Reshaping a nanobody against a bacterial pleckstrin homology domain

The starting design is a nanobody modelled with all three of its binding loops, CDR1 to CDR3, against a bacterial pleckstrin homology domain-containing protein. Every structure and binding effect described here is computed, and none is measured. Residues are numbered sequentially along each chain, not by an antibody scheme.

Target: MAYVKYKELTKYFNFNKEIEIKELPKYVLDYVNDNEKIYKAYKTKRDKAVFTDKRMILFDVSVLSTVKKIHIIPYKSISTAAISFKPTKSSIFISFDSGYQMRLDFINQNADSKTELRKLYSKIMDSIL

Starting nanobody: QVQLVESGGGLVQAGGSLTLSCVASGRISRINTNGWFRQAPGKEREFVAAISWFTDSTNYADSVKGRFTISRDDAKNTVYLQMNSLKPEETAVYYCAAGSNYDTSSGAGDYDYWGQGTQVTVSS

This is the structural model for those sequences.
């Protein structure tokens, strides 16, 4: 049986800055259903990330190859989560029903972006209830 | 790409209440903020209220604070404007607007999609 180890993903998915919906390229928006609401989008170390009302979608483009991985993580698969705030870095820690764990690292944080991240965290937690 | 349809306008006495609705359809993944604007005859369109579909963040024009409440129903893709204690000077066409900014902007230029408007008439 093959599976994806989410801890490998956090090593390469630094969330560098928030980006607006109108800045998202077509290949990203094509994975979002027309009636699905986008809460936040980020530029990441690997490409882009989108948080919708149902799931997070992580776009993973290898710099040295044309291989593109798109990781779809439904919020309903989340068992528990935690958030931590440090001066310039915030992290969301996720345990899934499968027993796998993930850490999302948000860098270049300031007071405003931490406030927006807190709102995003609350929205995600509402979606797992 | 996004269609906005207002309803709930009509004639109301001064001091009365009215609820406006705005239903969004189409590619609503392209928007995250809804605003209400109004335009009285011979005047420029002015901001009334805005709400983020992402958060609880709201913004109100000073002239309506405490009397008007903007809210949303995510399941129905609908935004509401509850207008209480209406004054005759609030007679106008009320427009629903939507944009892809994360801020609850008061600037009409930040909204990409607009409805056709609904008439509100407040009689003395």

CDR1 lies along a target loop, where the binder's Arg27 forms a salt bridge with Asp34, and Ile28 and Ser29 hydrogen-bond to that residue backbone to backbone. In CDR2, Phe54 sits between the target's strand residues Tyr39 and Lys40 and its helix residues Lys119, Leu120 and Lys123. The binder's Trp53 and framework residues Asp74 and Asn77 gather around the target's Lys37, while Tyr102 in CDR3 rests on the target's Glu20 and Lys40. This design is the initial running best, and each variant is made from the running best of the moment.

The first variant has threonine in place of Ile28, which rests on the target's Asn35, and leucine in place of Phe54, which lies between strand and helix. It scores below the running best. No reliable pose emerges, so lost hydrophobic surface is only a possible explanation.

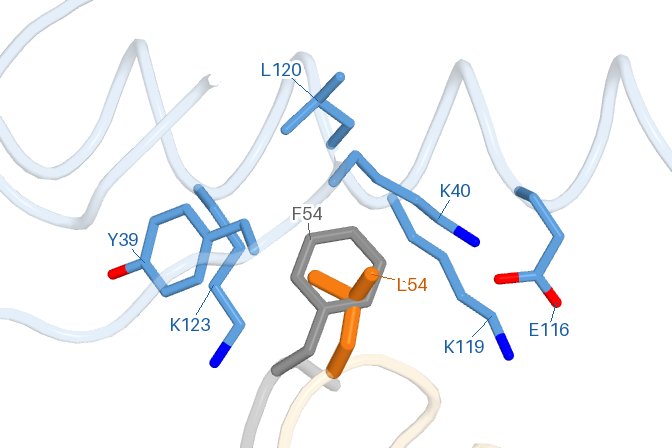
Leucine in place of Phe54 is shown near the target's Tyr39, Lys40 and Lys123, with the old side chain gray, the new one orange and target residues blue, as in all close-ups. Only one of the repeated predictions is pictured each time, with dashes for its possible hydrogen bonds; the text follows the consensus of the predictions, so the two can differ.

Next come valine in place of Ile28 and glycine in place of Asn32, a CDR1 residue that touches the target's Ile21. Computed binding goes down. The pose is uncertain, though both replacements remove atoms that could cover the target.

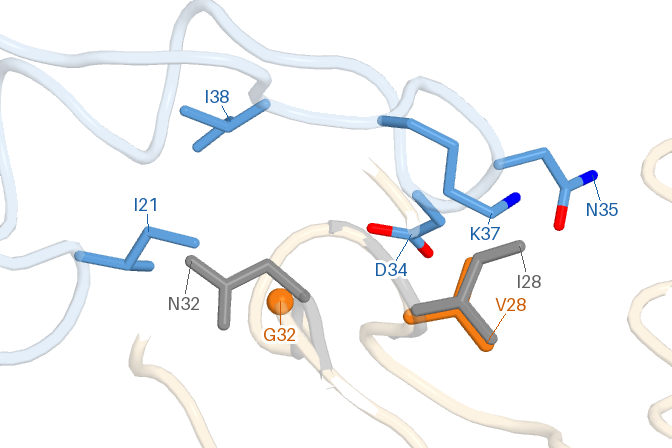
Valine in place of Ile28 and glycine in place of Asn32 appear with the target's Ile21, Asp34 and Asn35.

Another CDR1 variant puts phenylalanine in place of Ser29, a backbone partner of the target's Asp34, and valine in place of Ile31, which grazes the target's Ile21. The pair is predicted to be harmless, scoring about level with the running best, which stays. Without a dependable pose, this is weak evidence that either position is tolerant.

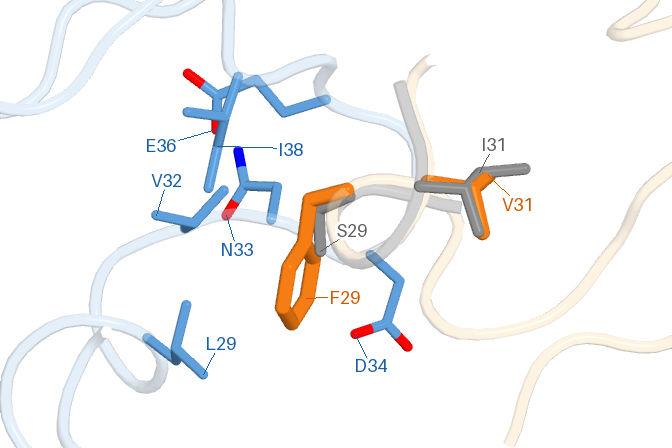
Phenylalanine in place of Ser29 and valine in place of Ile31 are drawn with the target's Leu29, Val32 and Asp34.

Alanine in place of Gly26, which just brushes the target's Asp34 and Asn35, is then combined with arginine in place of Ile31. The variant is predicted to bind more weakly. It cannot be placed with confidence, so contacts offer no explanation.

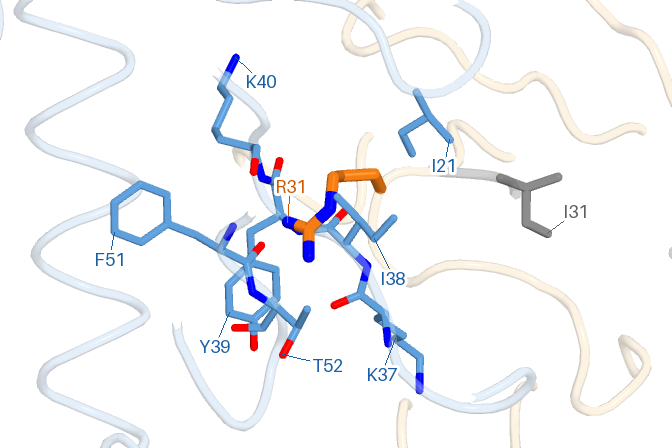
Arginine in place of Ile31, laid onto the earlier design's pose, is shown with the target's Ile21, Ile38 and Lys40.

The following variant has arginine in place of Ser52 in CDR2 and serine in place of Asn101 in CDR3. Neither original residue keeps steady contact with the target. The modelled interface improves greatly, and both replacements enter the running best. Arg52 forms salt bridges with the target's Glu18 and Glu116, despite the like charge of Lys40 nearby, while Ser101 only skims Glu20 and Lys22. A long, positive side chain reaching unused acidic partners is the likeliest reason, although it is not tested alone.

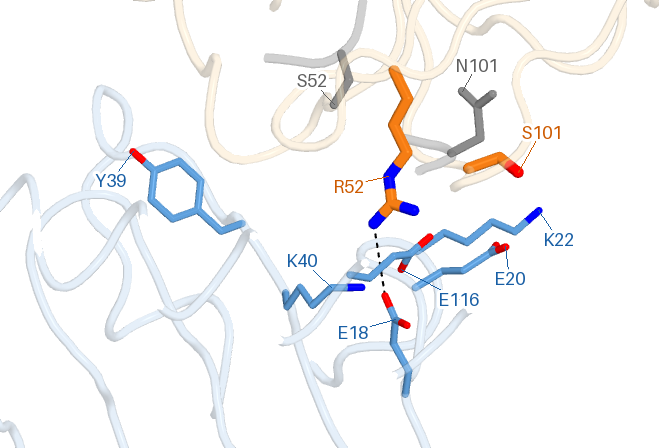
Arginine in place of Ser52 and serine in place of Asn101 are shown with the target's Glu18, Glu20, Lys22 and Glu116.

Now lysine goes in place of Arg30, which leans on the target's Leu29, and tryptophan in place of the lightly touching Ser101. This variant scores far below the running best. No trustworthy pose is found, and crowding by the large ring is only a guess.

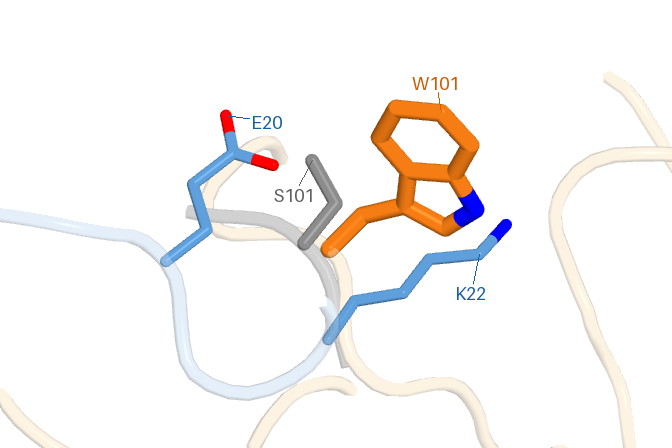
Tryptophan in place of Ser101 appears beside the target's Glu20 and Lys22.

Glutamine in place of Asn32, the neighbour of the target's Ile21, comes with aspartate in place of Thr55, a CDR2 residue that touches the target's Glu116 and has a backbone hydrogen bond with Lys119. Computed binding goes up, and both are carried forward. Gln32 keeps the Ile21 contact and adds a hydrogen bond to the backbone of the target's Ile38, probably thanks to its extra length. Asp55 forms a salt bridge with Lys119. These gains seem to outweigh Asp55's closeness to the negative Glu116 and the loss of Arg52's bridge to Glu18.

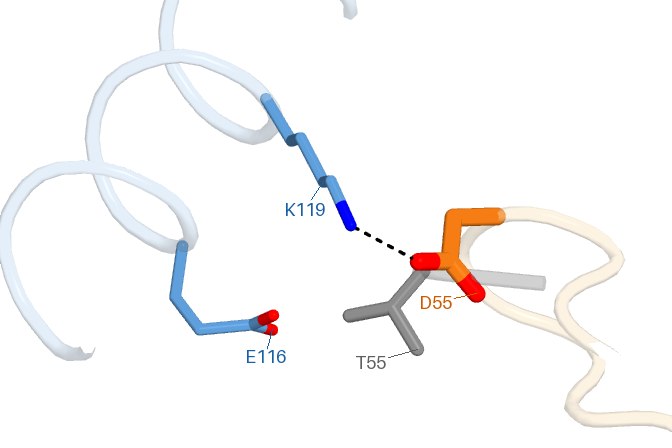
Aspartate in place of Thr55 is drawn with the target's Glu116 and Lys119.

The next variant has threonine in place of Ser29, which sits against the target's Asp34, and serine in place of Asp55, the partner of Lys119. The modelled interface deteriorates sharply. Thr29 touches the target's Val32 and Ile38 and hydrogen-bonds to the loop's backbone, but the original backbone-to-backbone pairing disappears. Ser55 keeps only a backbone hydrogen bond with Lys119. The new contacts apparently cannot make up for the lost pairing and salt bridge.

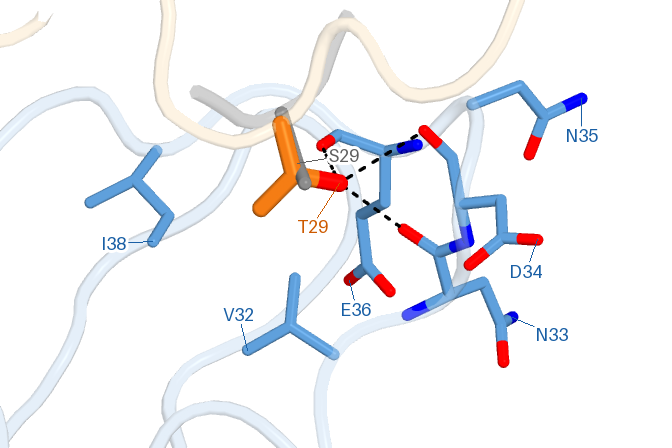
Threonine in place of Ser29 is shown along the target's Val32 to Glu36 and Ile38.

Glutamate is then put in place of Ile28, which now touches the target's Lys37 as well as Asn35, and aspartate in place of Tyr102, which covers Glu18, Glu20 and Lys40 and hydrogen-bonds to the backbone of Ile19 and Ala41. Together they are predicted to be very harmful. Glu28 loses the backbone bond to Asp34 and hardly meets the target, and the binder's Asp74 lets go of Lys37. Asp102 bridges to Lys40 but lies near Glu116. Both new charges sit near acidic target residues, so repulsion may contribute.

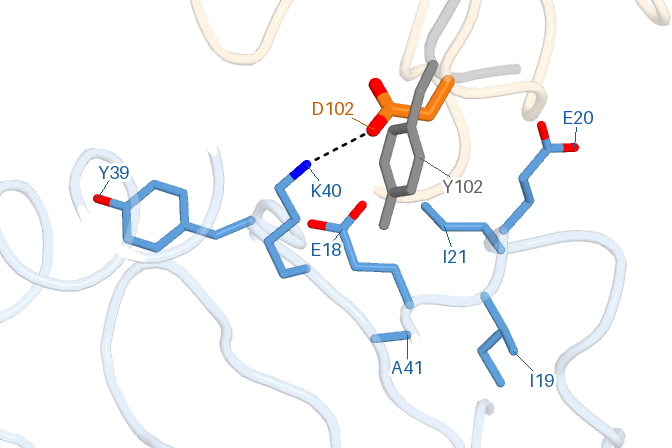
Aspartate in place of Tyr102 appears with the target's Glu18, Glu20 and Lys40.

Two earlier replacements return as a pair: valine in place of Ile28, on the target loop, and leucine in place of Phe54, between strand and helix. The variant is predicted to bind much more weakly. Val28 keeps its backbone bond and the Asn35 contact but misses the target's Lys37. Leu54 still touches Tyr39, Lys40 and Lys123, yet no longer reaches Lys119 or Leu120. Both side chains remain hydrophobic, which suggests that size and shape matter too.

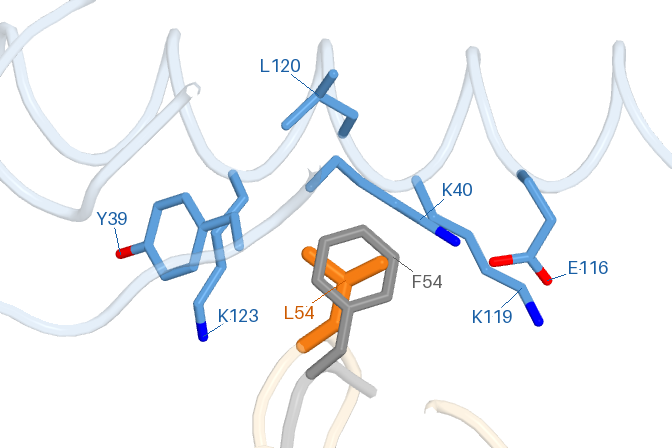
Leucine in place of Phe54 is drawn among the target's Tyr39, Lys40, Lys119, Leu120 and Lys123.

Leucine in place of Ile28 is next paired with glycine in place of Arg30, the residue resting on the target's Leu29. Computed binding goes down steeply. Leu28 holds the backbone bond but loses the packing against Asn35 and Lys37, and Gly30 makes no lasting contact. Although the binder's Arg27 gains hydrogen bonds to the target backbone, the lost side-chain packing probably counts for more.

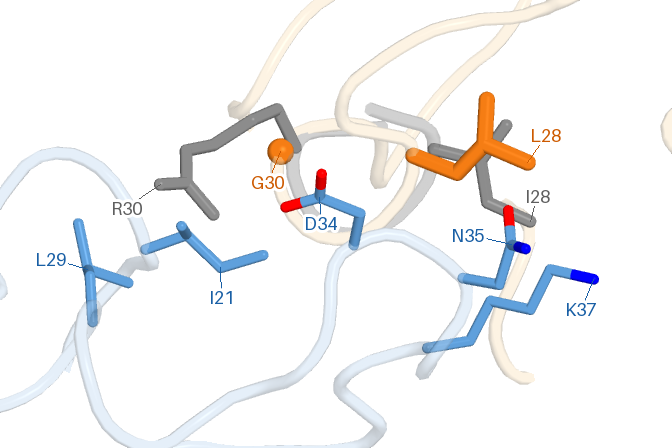
Leucine in place of Ile28 and glycine in place of Arg30 are shown with the target's Leu29, Asn35 and Lys37.

A further variant has lysine in place of Arg27, the salt-bridge partner of the target's Asp34, and leucine in place of Gln32, which touches Ile21 and bonds to the Ile38 backbone. It scores well below the running best. Lys27 touches Asp34 without the bridge, and Leu32 lies against both isoleucines but has no polar tip to offer a hydrogen bond. The added packing seems a poor trade for these polar links.

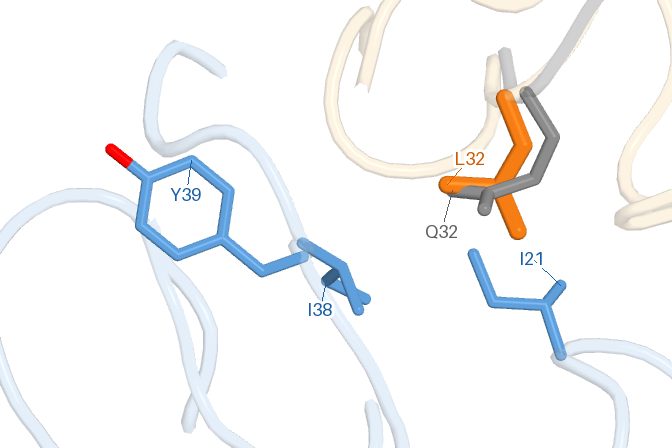
Leucine in place of Gln32 appears with the target's Ile21, Ile38 and Tyr39.

Alanine then goes in place of Ser29, beside the target's Asp34, and glycine in place of Ile31, which at this stage has no steady target contact. The modelled interface deteriorates badly, and the pose is unreliable. Contacts cannot explain this, though glycine might leave CDR1 too flexible.

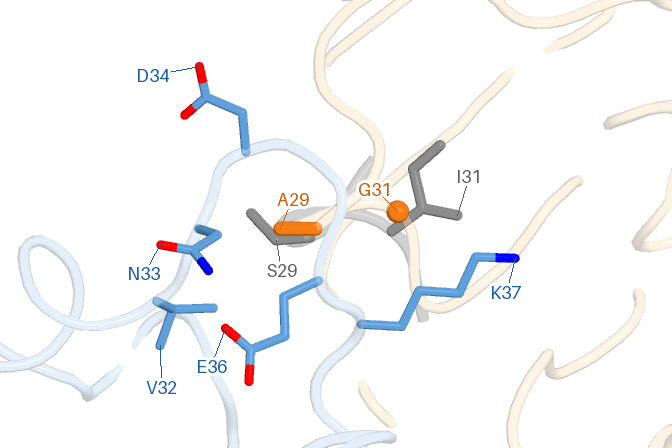
Alanine in place of Ser29 and glycine in place of Ile31 are drawn with the target's Val32, Asp34 and Lys37.

In CDR3, phenylalanine in place of Ser100, which touches the target's Ile21, accompanies threonine in place of Tyr102, with its broad contact around Glu20 and Lys40. Computed binding is essentially unchanged, and the running best stays. Phe100 rests on the target's Lys22, Thr102 has no steady partner, and the binder's Ser29 and Arg30 pick up Ile38 and Ile21 respectively. Either these gains compensate or the tyrosine contributes less than its contacts suggest.

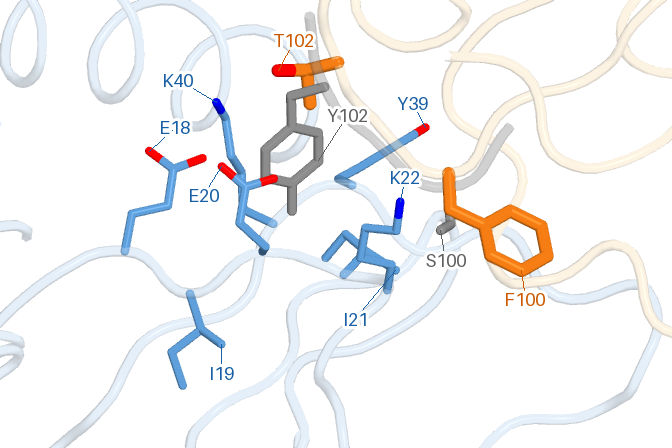
Phenylalanine in place of Ser100 and threonine in place of Tyr102 are shown with the target's Glu20, Ile21, Lys22 and Lys40.

The same positions next receive proline in place of Ser100 and serine in place of Tyr102. This variant is predicted to bind more tightly and becomes the running best. Pro100 keeps the contact with the target's Ile21, and Ser102 hydrogen-bonds to Glu20 through both backbone and side chain. Proline may stiffen the loop while the small hydroxyl suits the acidic partner, but their shares cannot be separated.

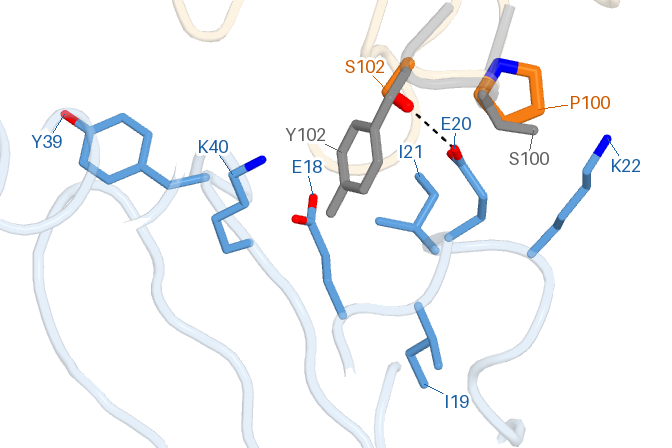
Proline in place of Ser100 and serine in place of Tyr102 appear with the target's Glu20 and Ile21.

Back in CDR2, lysine goes in place of Arg52, which bridges to the target's Glu116, and isoleucine in place of Phe54, between strand and helix. The variant scores far below the running best. Lys52 loses the bridge while staying near the positive Lys119, and Ile54, like leucine before it, misses Lys119 and Leu120. The likely lesson is that similar charge or hydrophobicity does not reproduce the reach of arginine or a flat ring.

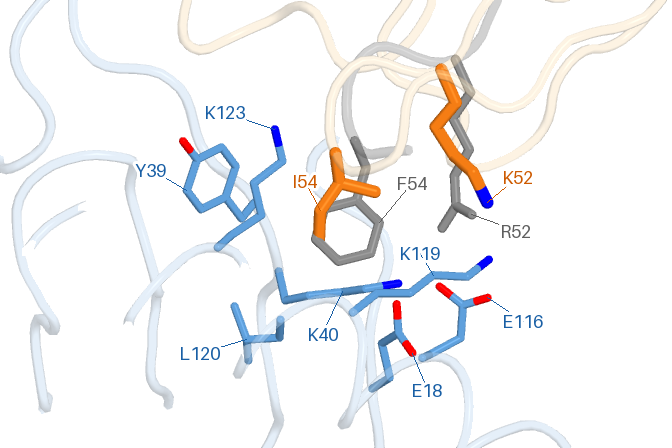
Lysine in place of Arg52 and isoleucine in place of Phe54 are drawn with the target's Tyr39, Glu116, Lys119 and Leu120.

The best design overall therefore carries Gln32, Arg52, Asp55, Pro100, Ser101 and Ser102. It scores far above the start, and its interface is predicted with confidence.

Final nanobody: QVQLVESGGGLVQAGGSLTLSCVASGRISRIQTNGWFRQAPGKEREFVAAIRWFDDSTNYADSVKGRFTISRDDAKNTVYLQMNSLKPEETAVYYCAAGPSSDTSSGAGDYDYWGQGTQVTVSS

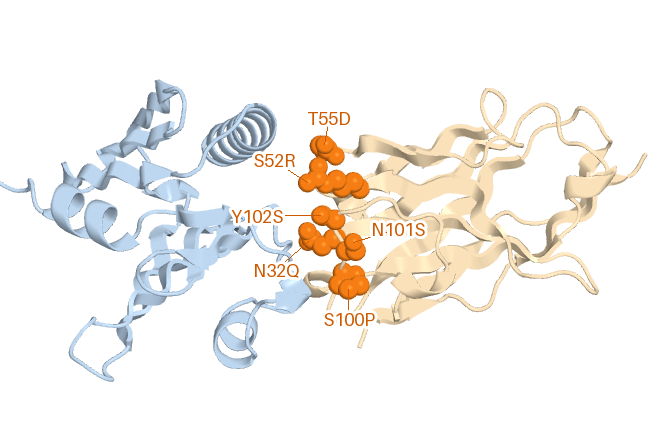
The whole final complex is shown with the target pale blue, the binder pale orange and the side chains that differ from the start as orange spheres.

Since replacements always come in pairs, preferences at single positions remain inferences. Along the target loop around Asp34, the predictions favor a CDR1 with arginine at 27 for the salt bridge, isoleucine at 28 for packing, and intact backbone pairing through Ile28 and Ser29. They also favor Arg30 against the target's Leu29 and glutamine at 32 to reach the Ile38 backbone, while the binder's Trp53, Asp74 and Asn77, never varied, surround Lys37. Between the target's strand and helix they favor phenylalanine at 54, flanked by arginine at 52 for Glu116 and aspartate at 55 for Lys119. In CDR3 they favor compact residues, with proline at 100 on the target's Ile21 and serine at 102 facing Glu20. They argue against aliphatic substitutes for Phe54, any of the tested substitutes for Ile28, lysine in place of the interface arginines, and glycine at positions 30 to 32.